A helical surface that mixes carboxylates with histidine, lysine and greasy side chains poses a chemical problem: a binder must satisfy the polar groups it takes away from water while fitting snugly against the carbon between them. Here the surface belongs to a DUF1904 domain-containing protein from Williamsoniiplasma, and the binder is an antibody Fv. Every structure and effect below is a computed prediction, with nothing measured in a lab.

Target: MPTITISGIERKRMEDLYQEIDHISEMVNVHPTKLIFLFANDEVFSIEKTIYIQVEWKQRTDKEEIFAKYLKEFFKDDGDTVSVFFTDVNDKLFVNGRRMK

Starting Fv: VH: EVQLQESGPSLVKPSQTLSLTCSVTGDSITSNQWSWIRKFPGNKLEYMGYISYNGRTLYHPSLKSRISITRDTSKNQYYLQLNSVTTEDTATYYCASAKGDVWGAGTTVTVSS VL: DIVLTQSPATLSVTPGDSVSLSCRASQSVVGAVHWYQQKSHESPRLLIKYATESLSGIPSRFSGSGSGTDFTLSINSVETEDFGMYFCQQRFLFPLTFGGGTKLEIK

Computed backbone of the complex, before any changes:
């Protein structure tokens, strides 16, 4: 299950992004029921106003560029910098007590 | 084989509501995302919006106040409603899978007094 | 909204010619461009997805290239069944938008 964690935005902007979940689903080739969006509800301390996004998913190298650029364009007016970091998850994900492969 | 077929009136008066039906065969309406696209005179295409697997919709911003896309899973159909039409809504209307790989034949709708 | 500009508007060729159709986006769409063919009295047919991906059942003479803002649909050795309208579509940012089309016609 891809997990997208976003810091440095207002809750409304996370809600706006979620309205496009089906578009995101097509772009990254992931069924919408597998996408998890985490609103971090935190403060980002940086010289430039930074929106920090962490994407944890099973390797999708061919989708990293399009998704990172989509997020940059979506949040371009919400901060000075949109940083997106992709983490490839391993086989240690358990859902409802069952290991996912 | 997935097939889509539009149905509805070919003539609608200004200020009325345009209502179209897309009948889907060969796939369940809940297993895909389904869109409405229109082609204006002069070959301009507009992606009007879609309805997704769970019934969520996303609409073109210019139509958001007037458009509704809905579905009836028991009939395996989805629908377009466009309120307060003007002559500028005269177009050929297509239903299509949201990915664009399957299209209906299109239905021409004229908005005229 | 992302504007797609297709050129030329009309391309007149003889069967057997090889041609290139241009689609330019007002901002980067990365590689999220689909190409469609629409013949008279038919619905659009998807030829190429995501700039370069061929579809099963589409003749190999059709190919796509490009990234960012500049995209090309190439037809090697045009056949008589290829005449018609060609549209590009960006699928990067909603609303999804189409180009104005290129008409491919017999010289």
């Amino acid at each position: 299950m891809p997990t997208i964690t976003i810091s440095g935005i207002e809750r409304k902007r996370m809600e706006d992004l979620y309205q496009e979940i089906d578009h995101i689903s097509e772009m990254v080739n992931v069924h919408p029921t597998k996408l998890i969006f985490l609103f971090a509800n935190d403060e980002v301390f940086s010289i430039e106003k930074t929106i920090y996004i962490q994407v944890e998913w099973k390797q999708r190298t061919d989708k990293e560029e399009i998704f990172a650029k989509y997020l940059k364009e979506f949040f371009k007016d919400d901060g000075d910098t949109v940083s997106v970091f992709f983490t490839d998850v391993n086989d240690k994900l358990f859902v409802n007590g069952r290991r996912m492969k | 084989e997935v097939q889509l077929q539009e149905s509805g009136p070919s003539l609608v008066k200004p200020s009325q509501t345009l209502s179209l039906t897309c009948s889907v065969t060969g796939d369940s309406i809940t297993s895909n995302q389904w869109s409405w696209i229109r082609k204006f005179p002069g070959n301009k295409l507009e992606y009007m919006g879609y309805i997704s697997y769970n019934g969520r919709t996303l609409y073109h911003p210019s139509l958001k106040s007037r458009i509704s896309i809905t579905r009836d899973t028991s009939k395996n159909q989805y629908y377009l409603q466009l309120n307060s039409v003007t002559t500028e809504d005269t177009a050929t209307y297509y239903c299509a899978s949201a990915k664009g790989d399957v299209w209906g034949a299109g239905t021409t709708v004229t908005v005229s007094s | 909204d992302i504007v797609l500009t297709q050129s030329p508007a009309t391309l007149s060729v003889t069967p057997g010619d090889s041609v290139s159709l241009s689609c330019r986006a007002s901002q980067s769409v990365v590689g999220a461009v689909h190409w469609y063919q629409q013949k008279s009295h038919e619905s659009p047919r998807l030829l190429i997805k995501y700039a370069t991906e061929s579809l099963s059942g589409i003749p190999s003479r059709f190919s796509g290239s490009g990234s960012g803002t500049d995209f090309t649909l190439s037809i090697n050795s045009v056949e008589t069944e290829d005449f018609g309208m060609y549209f590009c579509q960006q699928r990067f940012l909603f609303p999804l938008t189409f180009g104005g089309g290129t008409k491919l016609e017999i010289k």

Heavy-chain residues carry H:, light-chain residues L:, and target residues no prefix; numbering is sequential along each chain. Each design is compared with the parent, the best design so far.

The first design combines H:Gln33Asn, H:Leu58His and L:Arg91Tyr, and predicted binding is unchanged. In CDR-L3, a salt bridge to Glu26 gives way to a tyrosine that hydrogen-bonds to Glu26 and lies against His23. The histidine meets Glu20 and the asparagine only grazes the target, while H:Tyr50 and H:Ser52 lose hydrogen bonds. Gains and losses may cancel, and the parent stays.

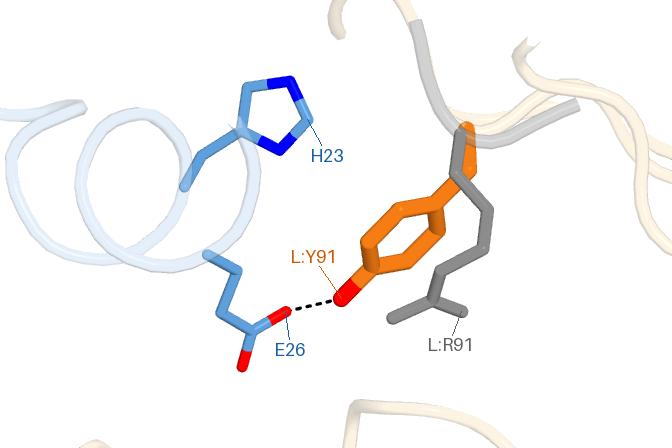
L:Arg91Tyr beside His23 and Glu26, with the old side chain gray, the new one orange and target residues blue. Dashes in these pictures mark polar contacts in a single prediction; the text follows the consensus of the predictions, so the two can differ.

With H:Gln33Ser alone, predicted affinity increases. Both side chains merely brush Asp22 from CDR-H1. Elsewhere, H:Leu58 settles against Glu20 and H:Tyr50 loses its hydrogen bond to the His23 backbone. The contacts offer no clear explanation, though a smaller residue may ease crowding. This becomes the parent.

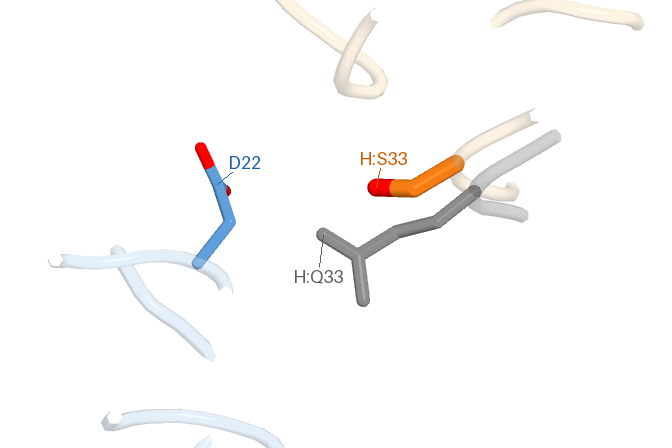
H:Gln33Ser next to Asp22.

Adding H:Ala98Phe and H:Lys99Ser in CDR-H3 improves predicted binding. Alanine made no stable contact, whereas phenylalanine spreads across Asp22, His23 and Glu26. Serine largely gives up the lysine's contact with Glu26, which gains a hydrogen bond from L:Tyr50. The ring plausibly fills empty space, since even charged residues have carbon to pack against, but the swaps cannot be credited separately. Both carry forward.

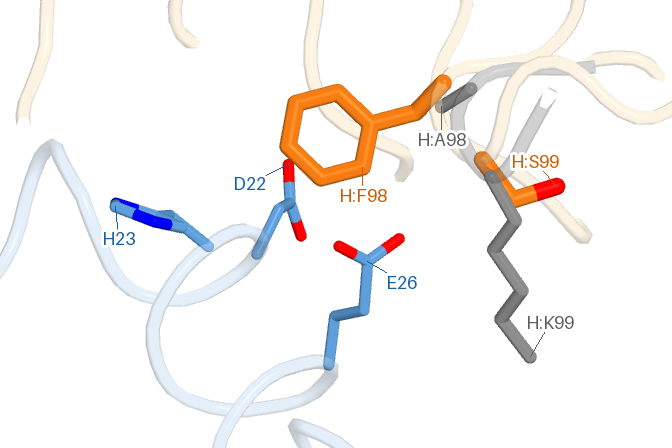
H:Ala98Phe and H:Lys99Ser with Asp22, His23 and Glu26.

L:Val30Tyr reduces predicted binding. This CDR-L1 valine nestles against Glu65, Ile66 and Lys69, while tyrosine keeps only Lys69. The long ring apparently fits this spot less well than a compact branch, so valine stays.

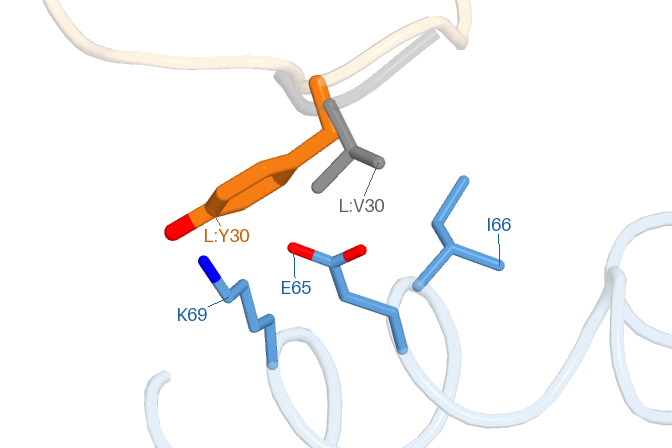
L:Val30Tyr near Glu65, Ile66 and Lys69.

Predicted affinity decreases sharply with H:Ser33Arg, H:Arg56Trp and H:Ser99Arg. In the parent, H:Ser33 now hydrogen-bonds to Asp22, H:Arg56 rests on Tyr18 and H:Ser99 skims Glu26. After the swaps, the complex cannot be placed reliably, so new contacts are unknown. Arginines where serines sat may be too bulky, however acidic their surroundings. All are discarded.

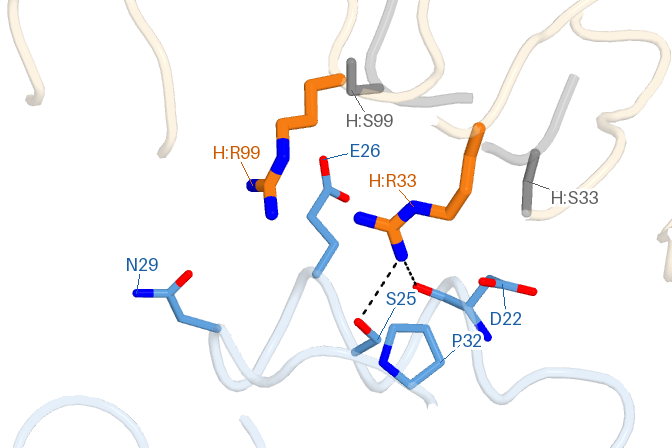
H:Ser33Arg and H:Ser99Arg with Asp22, Ser25, Glu26, Asn29 and Pro32.

H:Leu58Lys, in CDR-H2, leaves predicted binding about the same. Lysine preserves the packing on Glu20 and adds a salt bridge, but H:Tyr50 loses its hydrogen bond to the Gln19 backbone. Ion pairs often repay little more than the cost of shedding water, which may apply here. Leucine remains.

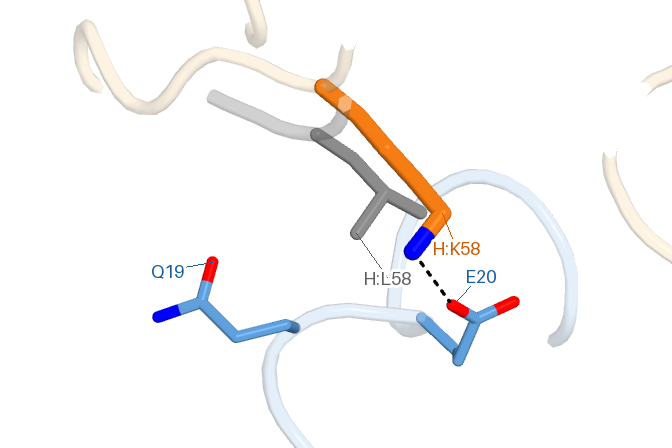
H:Leu58Lys beside Gln19 and Glu20.

Together, H:Phe98Arg, L:Val30Leu and L:Leu55Glu greatly reduce predicted binding. Arginine bonds to the Asp22 backbone and pairs with Glu26, but abandons His23. H:Ser33 and H:Ser52 also lose their hydrogen bonds to Asp22, although H:Arg56 gains a salt bridge there. Leucine keeps the valine's contacts and L:55 stays off the target, making the lost ring the likeliest cause. The parent stands.

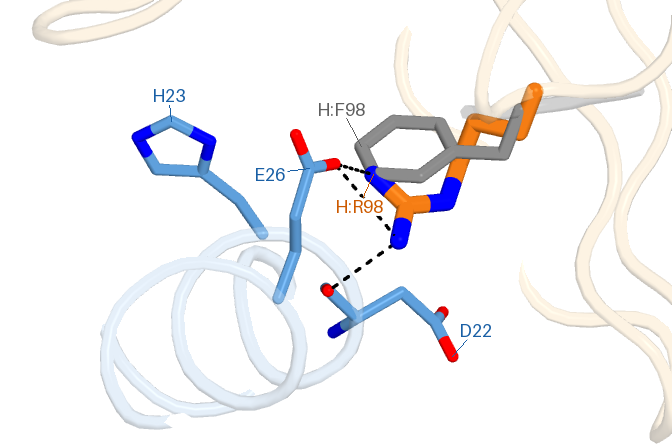
H:Phe98Arg with Asp22, His23 and Glu26.

H:Tyr53Asn, L:Arg91Lys and L:Phe94Pro also bring a large decrease in predicted affinity. Asparagine gives up the tyrosine's packing on Pro32. Lysine retains the arginine's bonds to His23 and Glu26, and proline sits closer to Glu20 and His23 than phenylalanine did. H:Ser52 and L:Tyr50 lose hydrogen bonds. The missing Pro32 contact or a stiffened CDR-L3 could be responsible, and none of the swaps is kept.

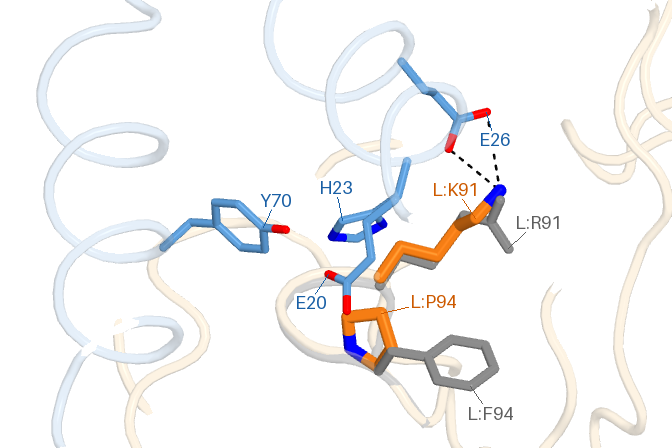
L:Arg91Lys and L:Phe94Pro among Glu20, His23, Glu26 and Tyr70.

For L:Ala32Ile with L:Arg91Thr, predicted binding is much reduced. Isoleucine reaches Met27 and Tyr70, where alanine only grazed Ile66. Threonine, however, loses both the Glu26 salt bridge and the backbone hydrogen bond to His23, and H:Phe98 slips off Glu26. The new packing seems to come at the expense of the central fit, so the pair is dropped.

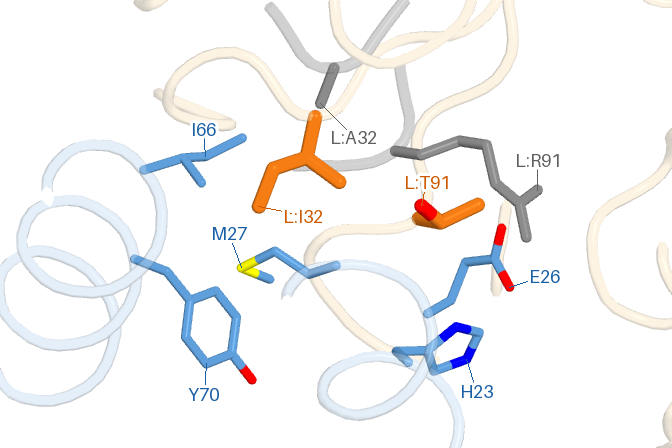
L:Ala32Ile and L:Arg91Thr with His23, Glu26, Met27, Ile66 and Tyr70.

L:Gly31Ile makes no real difference to predicted affinity. Glycine has no lasting contact, and isoleucine only brushes Ile66. Added hydrophobic bulk presumably needs to be buried to help. Glycine stays.

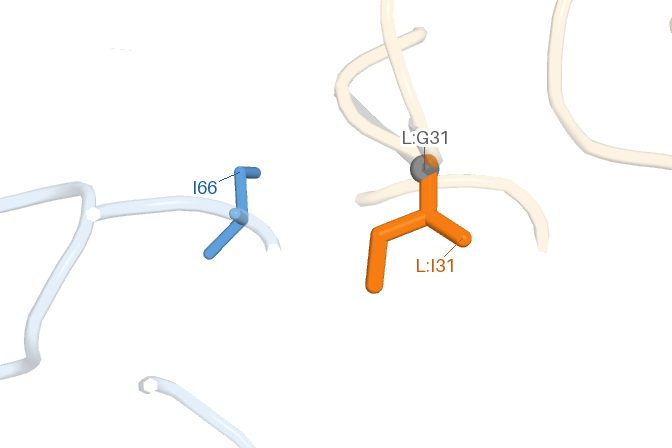
L:Gly31Ile near Ile66.

Predicted affinity decreases with H:Ser52Gln. Serine hydrogen-bonds to Asp22, whereas the longer glutamine leans on it and bonds to the Gln19 backbone instead. H:Tyr50 loses its hold on both residues. A short hydroxyl appears better matched to this distance, and it is retained.

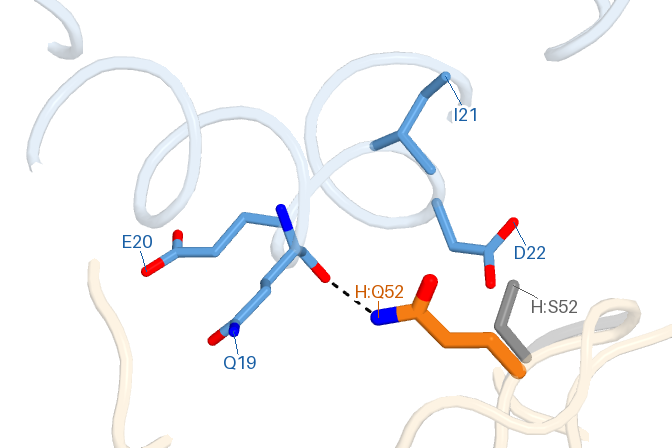
H:Ser52Gln with Gln19, Glu20, Ile21 and Asp22.

Pairing L:Tyr50Ser with L:Arg91Lys reduces predicted binding. The CDR-L2 tyrosine lies against Glu26 and Ile66 and hydrogen-bonds to Glu26, while serine reaches neither. Lysine reproduces the arginine's contacts, so suspicion falls on the missing ring. The parent is kept.

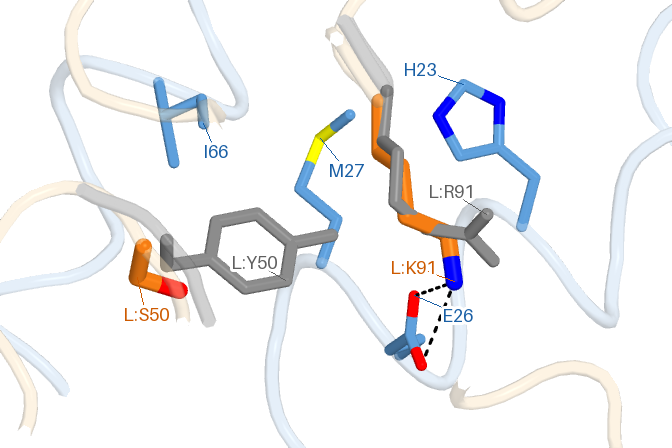
L:Tyr50Ser and L:Arg91Lys with His23, Glu26, Met27 and Ile66.

H:Tyr53Ser plus L:Arg91Thr lowers predicted affinity too. Serine leaves Pro32 uncovered, and threonine keeps the backbone bond to His23 but cannot form the salt bridge. L:Lys49 pairs with Glu26 instead, while H:Ser52 and L:Tyr50 lose hydrogen bonds. Either shortened side chain could account for the loss, and neither is adopted.

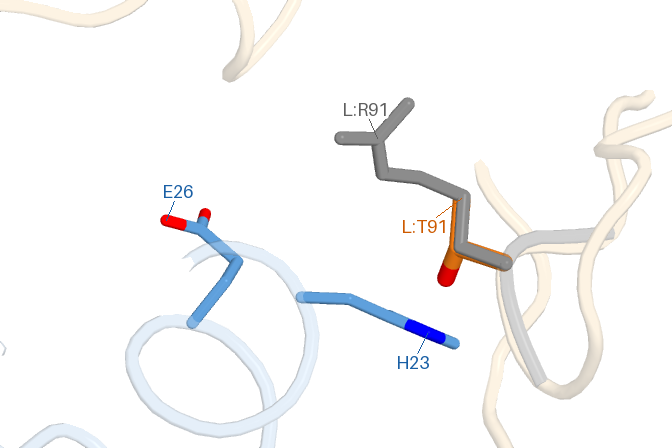
L:Arg91Thr beside His23 and Glu26.

With H:Ser33Pro, L:Val30Tyr and L:Phe92Leu, predicted binding is strongly reduced. Proline touches Asp22 but has no hydrogen to donate, and tyrosine again keeps only Lys69. In CDR-L3, phenylalanine spans Ile66, Lys69, Tyr70 and Glu73 and bonds through the backbone to His23; leucine holds only Tyr70. Each swap removes something, so the losses probably accumulate. The design is set aside.

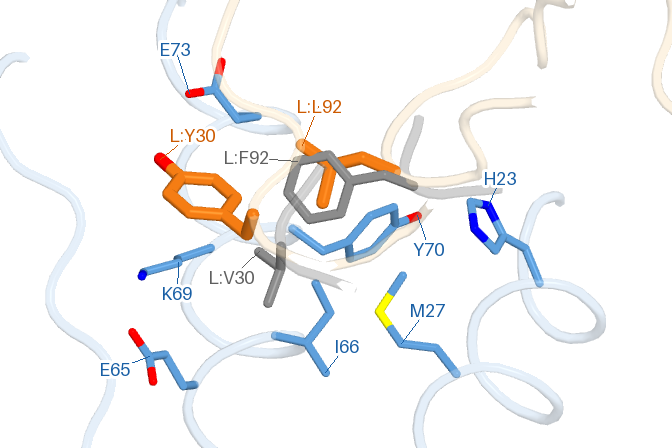
L:Val30Tyr and L:Phe92Leu with His23, Ile66, Lys69, Tyr70 and Glu73.

L:Tyr50Ile and L:Arg91Leu decrease predicted affinity. Isoleucine makes only glancing contacts where tyrosine sat firmly, and leucine covers Glu26 without the arginine's polar bonds. New salt bridges, from L:Lys49 to Glu26 and L:Glu53 to Lys63, do not make up the difference. Replacing a carboxylate's polar partners with hydrocarbon is probably costly, and the parent remains.

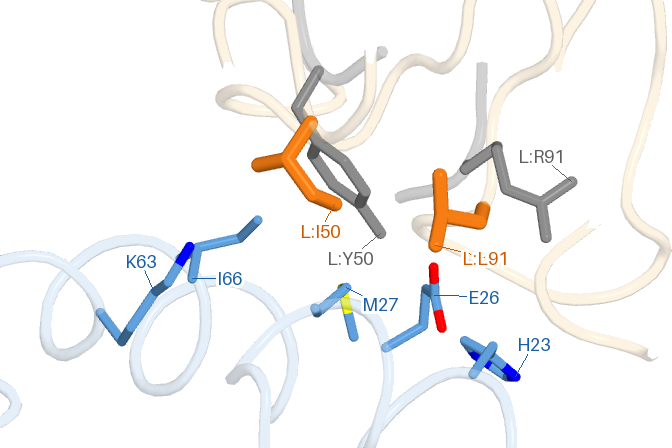
L:Tyr50Ile and L:Arg91Leu with His23, Glu26, Met27, Lys63 and Ile66.

Combining H:Tyr50Ser, L:Arg91Lys and L:Leu96Phe improves predicted binding. Phenylalanine packs against His23, which leucine scarcely reached. Lysine keeps the arginine's bonds and also lies along Glu26, although L:Tyr50 loses its hydrogen bond there. Serine surrenders the heavy-chain tyrosine's contacts with Gln19 and Asp22, but H:Leu58 and H:Ser33 close in on them. Removing one ring may make room for another. Lysine also appeared in poorer designs, and no swap here is isolated, so the credit belongs to the combination, which carries forward.

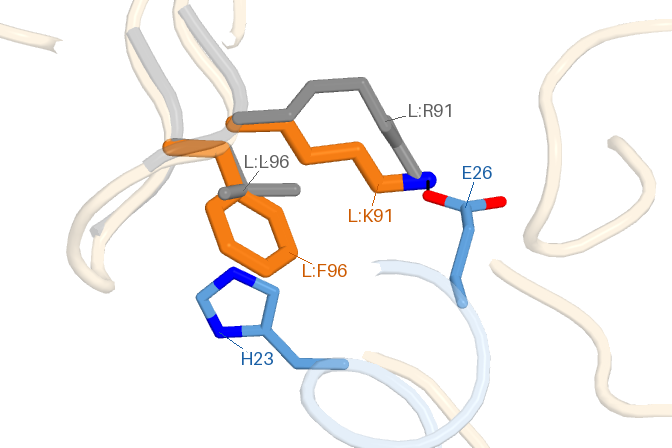
L:Arg91Lys and L:Leu96Phe beside His23 and Glu26.

This design is the best overall, with a confidently modelled interface and predicted binding far better than at the start. It carries H:Gln33Ser, H:Tyr50Ser, H:Ala98Phe, H:Lys99Ser, L:Arg91Lys and L:Leu96Phe.

Final Fv: VH: EVQLQESGPSLVKPSQTLSLTCSVTGDSITSNSWSWIRKFPGNKLEYMGSISYNGRTLYHPSLKSRISITRDTSKNQYYLQLNSVTTEDTATYYCASFSGDVWGAGTTVTVSS VL: DIVLTQSPATLSVTPGDSVSLSCRASQSVVGAVHWYQQKSHESPRLLIKYATESLSGIPSRFSGSGSGTDFTLSINSVETEDFGMYFCQQKFLFPFTFGGGTKLEIK

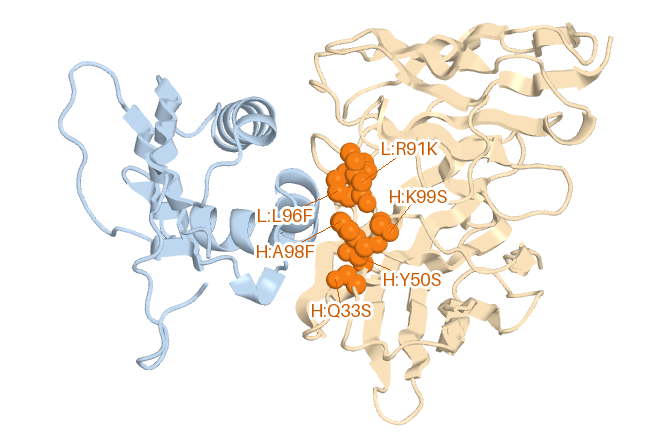
The final complex, with the target pale blue, the binder pale orange and side chains that differ from the start as orange spheres.

The predictions favor a binder centered on Asp22, His23 and Glu26. Asp22 suits short hydroxyls at H:33 and H:52, and His23 suits aromatic rings at H:98 and L:96. Glu26 favors a long polar partner at L:91, lysine or arginine and possibly tyrosine, with L:Tyr50 packed alongside. On the neighboring helical patch, compact L:Val30 and aromatic L:Phe92 cover Ile66 and Lys69, with L:Phe92 and L:Leu93 reaching Tyr70 and Glu73. H:Tyr53 covers Pro32 at the other side.

The predictions disfavor a longer side chain at H:52 and tyrosine at L:30. Less certainly, because these swaps came in groups, they argue against arginine at H:33, H:98 or H:99, threonine or leucine at L:91, and removing the rings at H:53, L:50 or L:92. On this acidic site, a close fit appears to matter more than an extra salt bridge.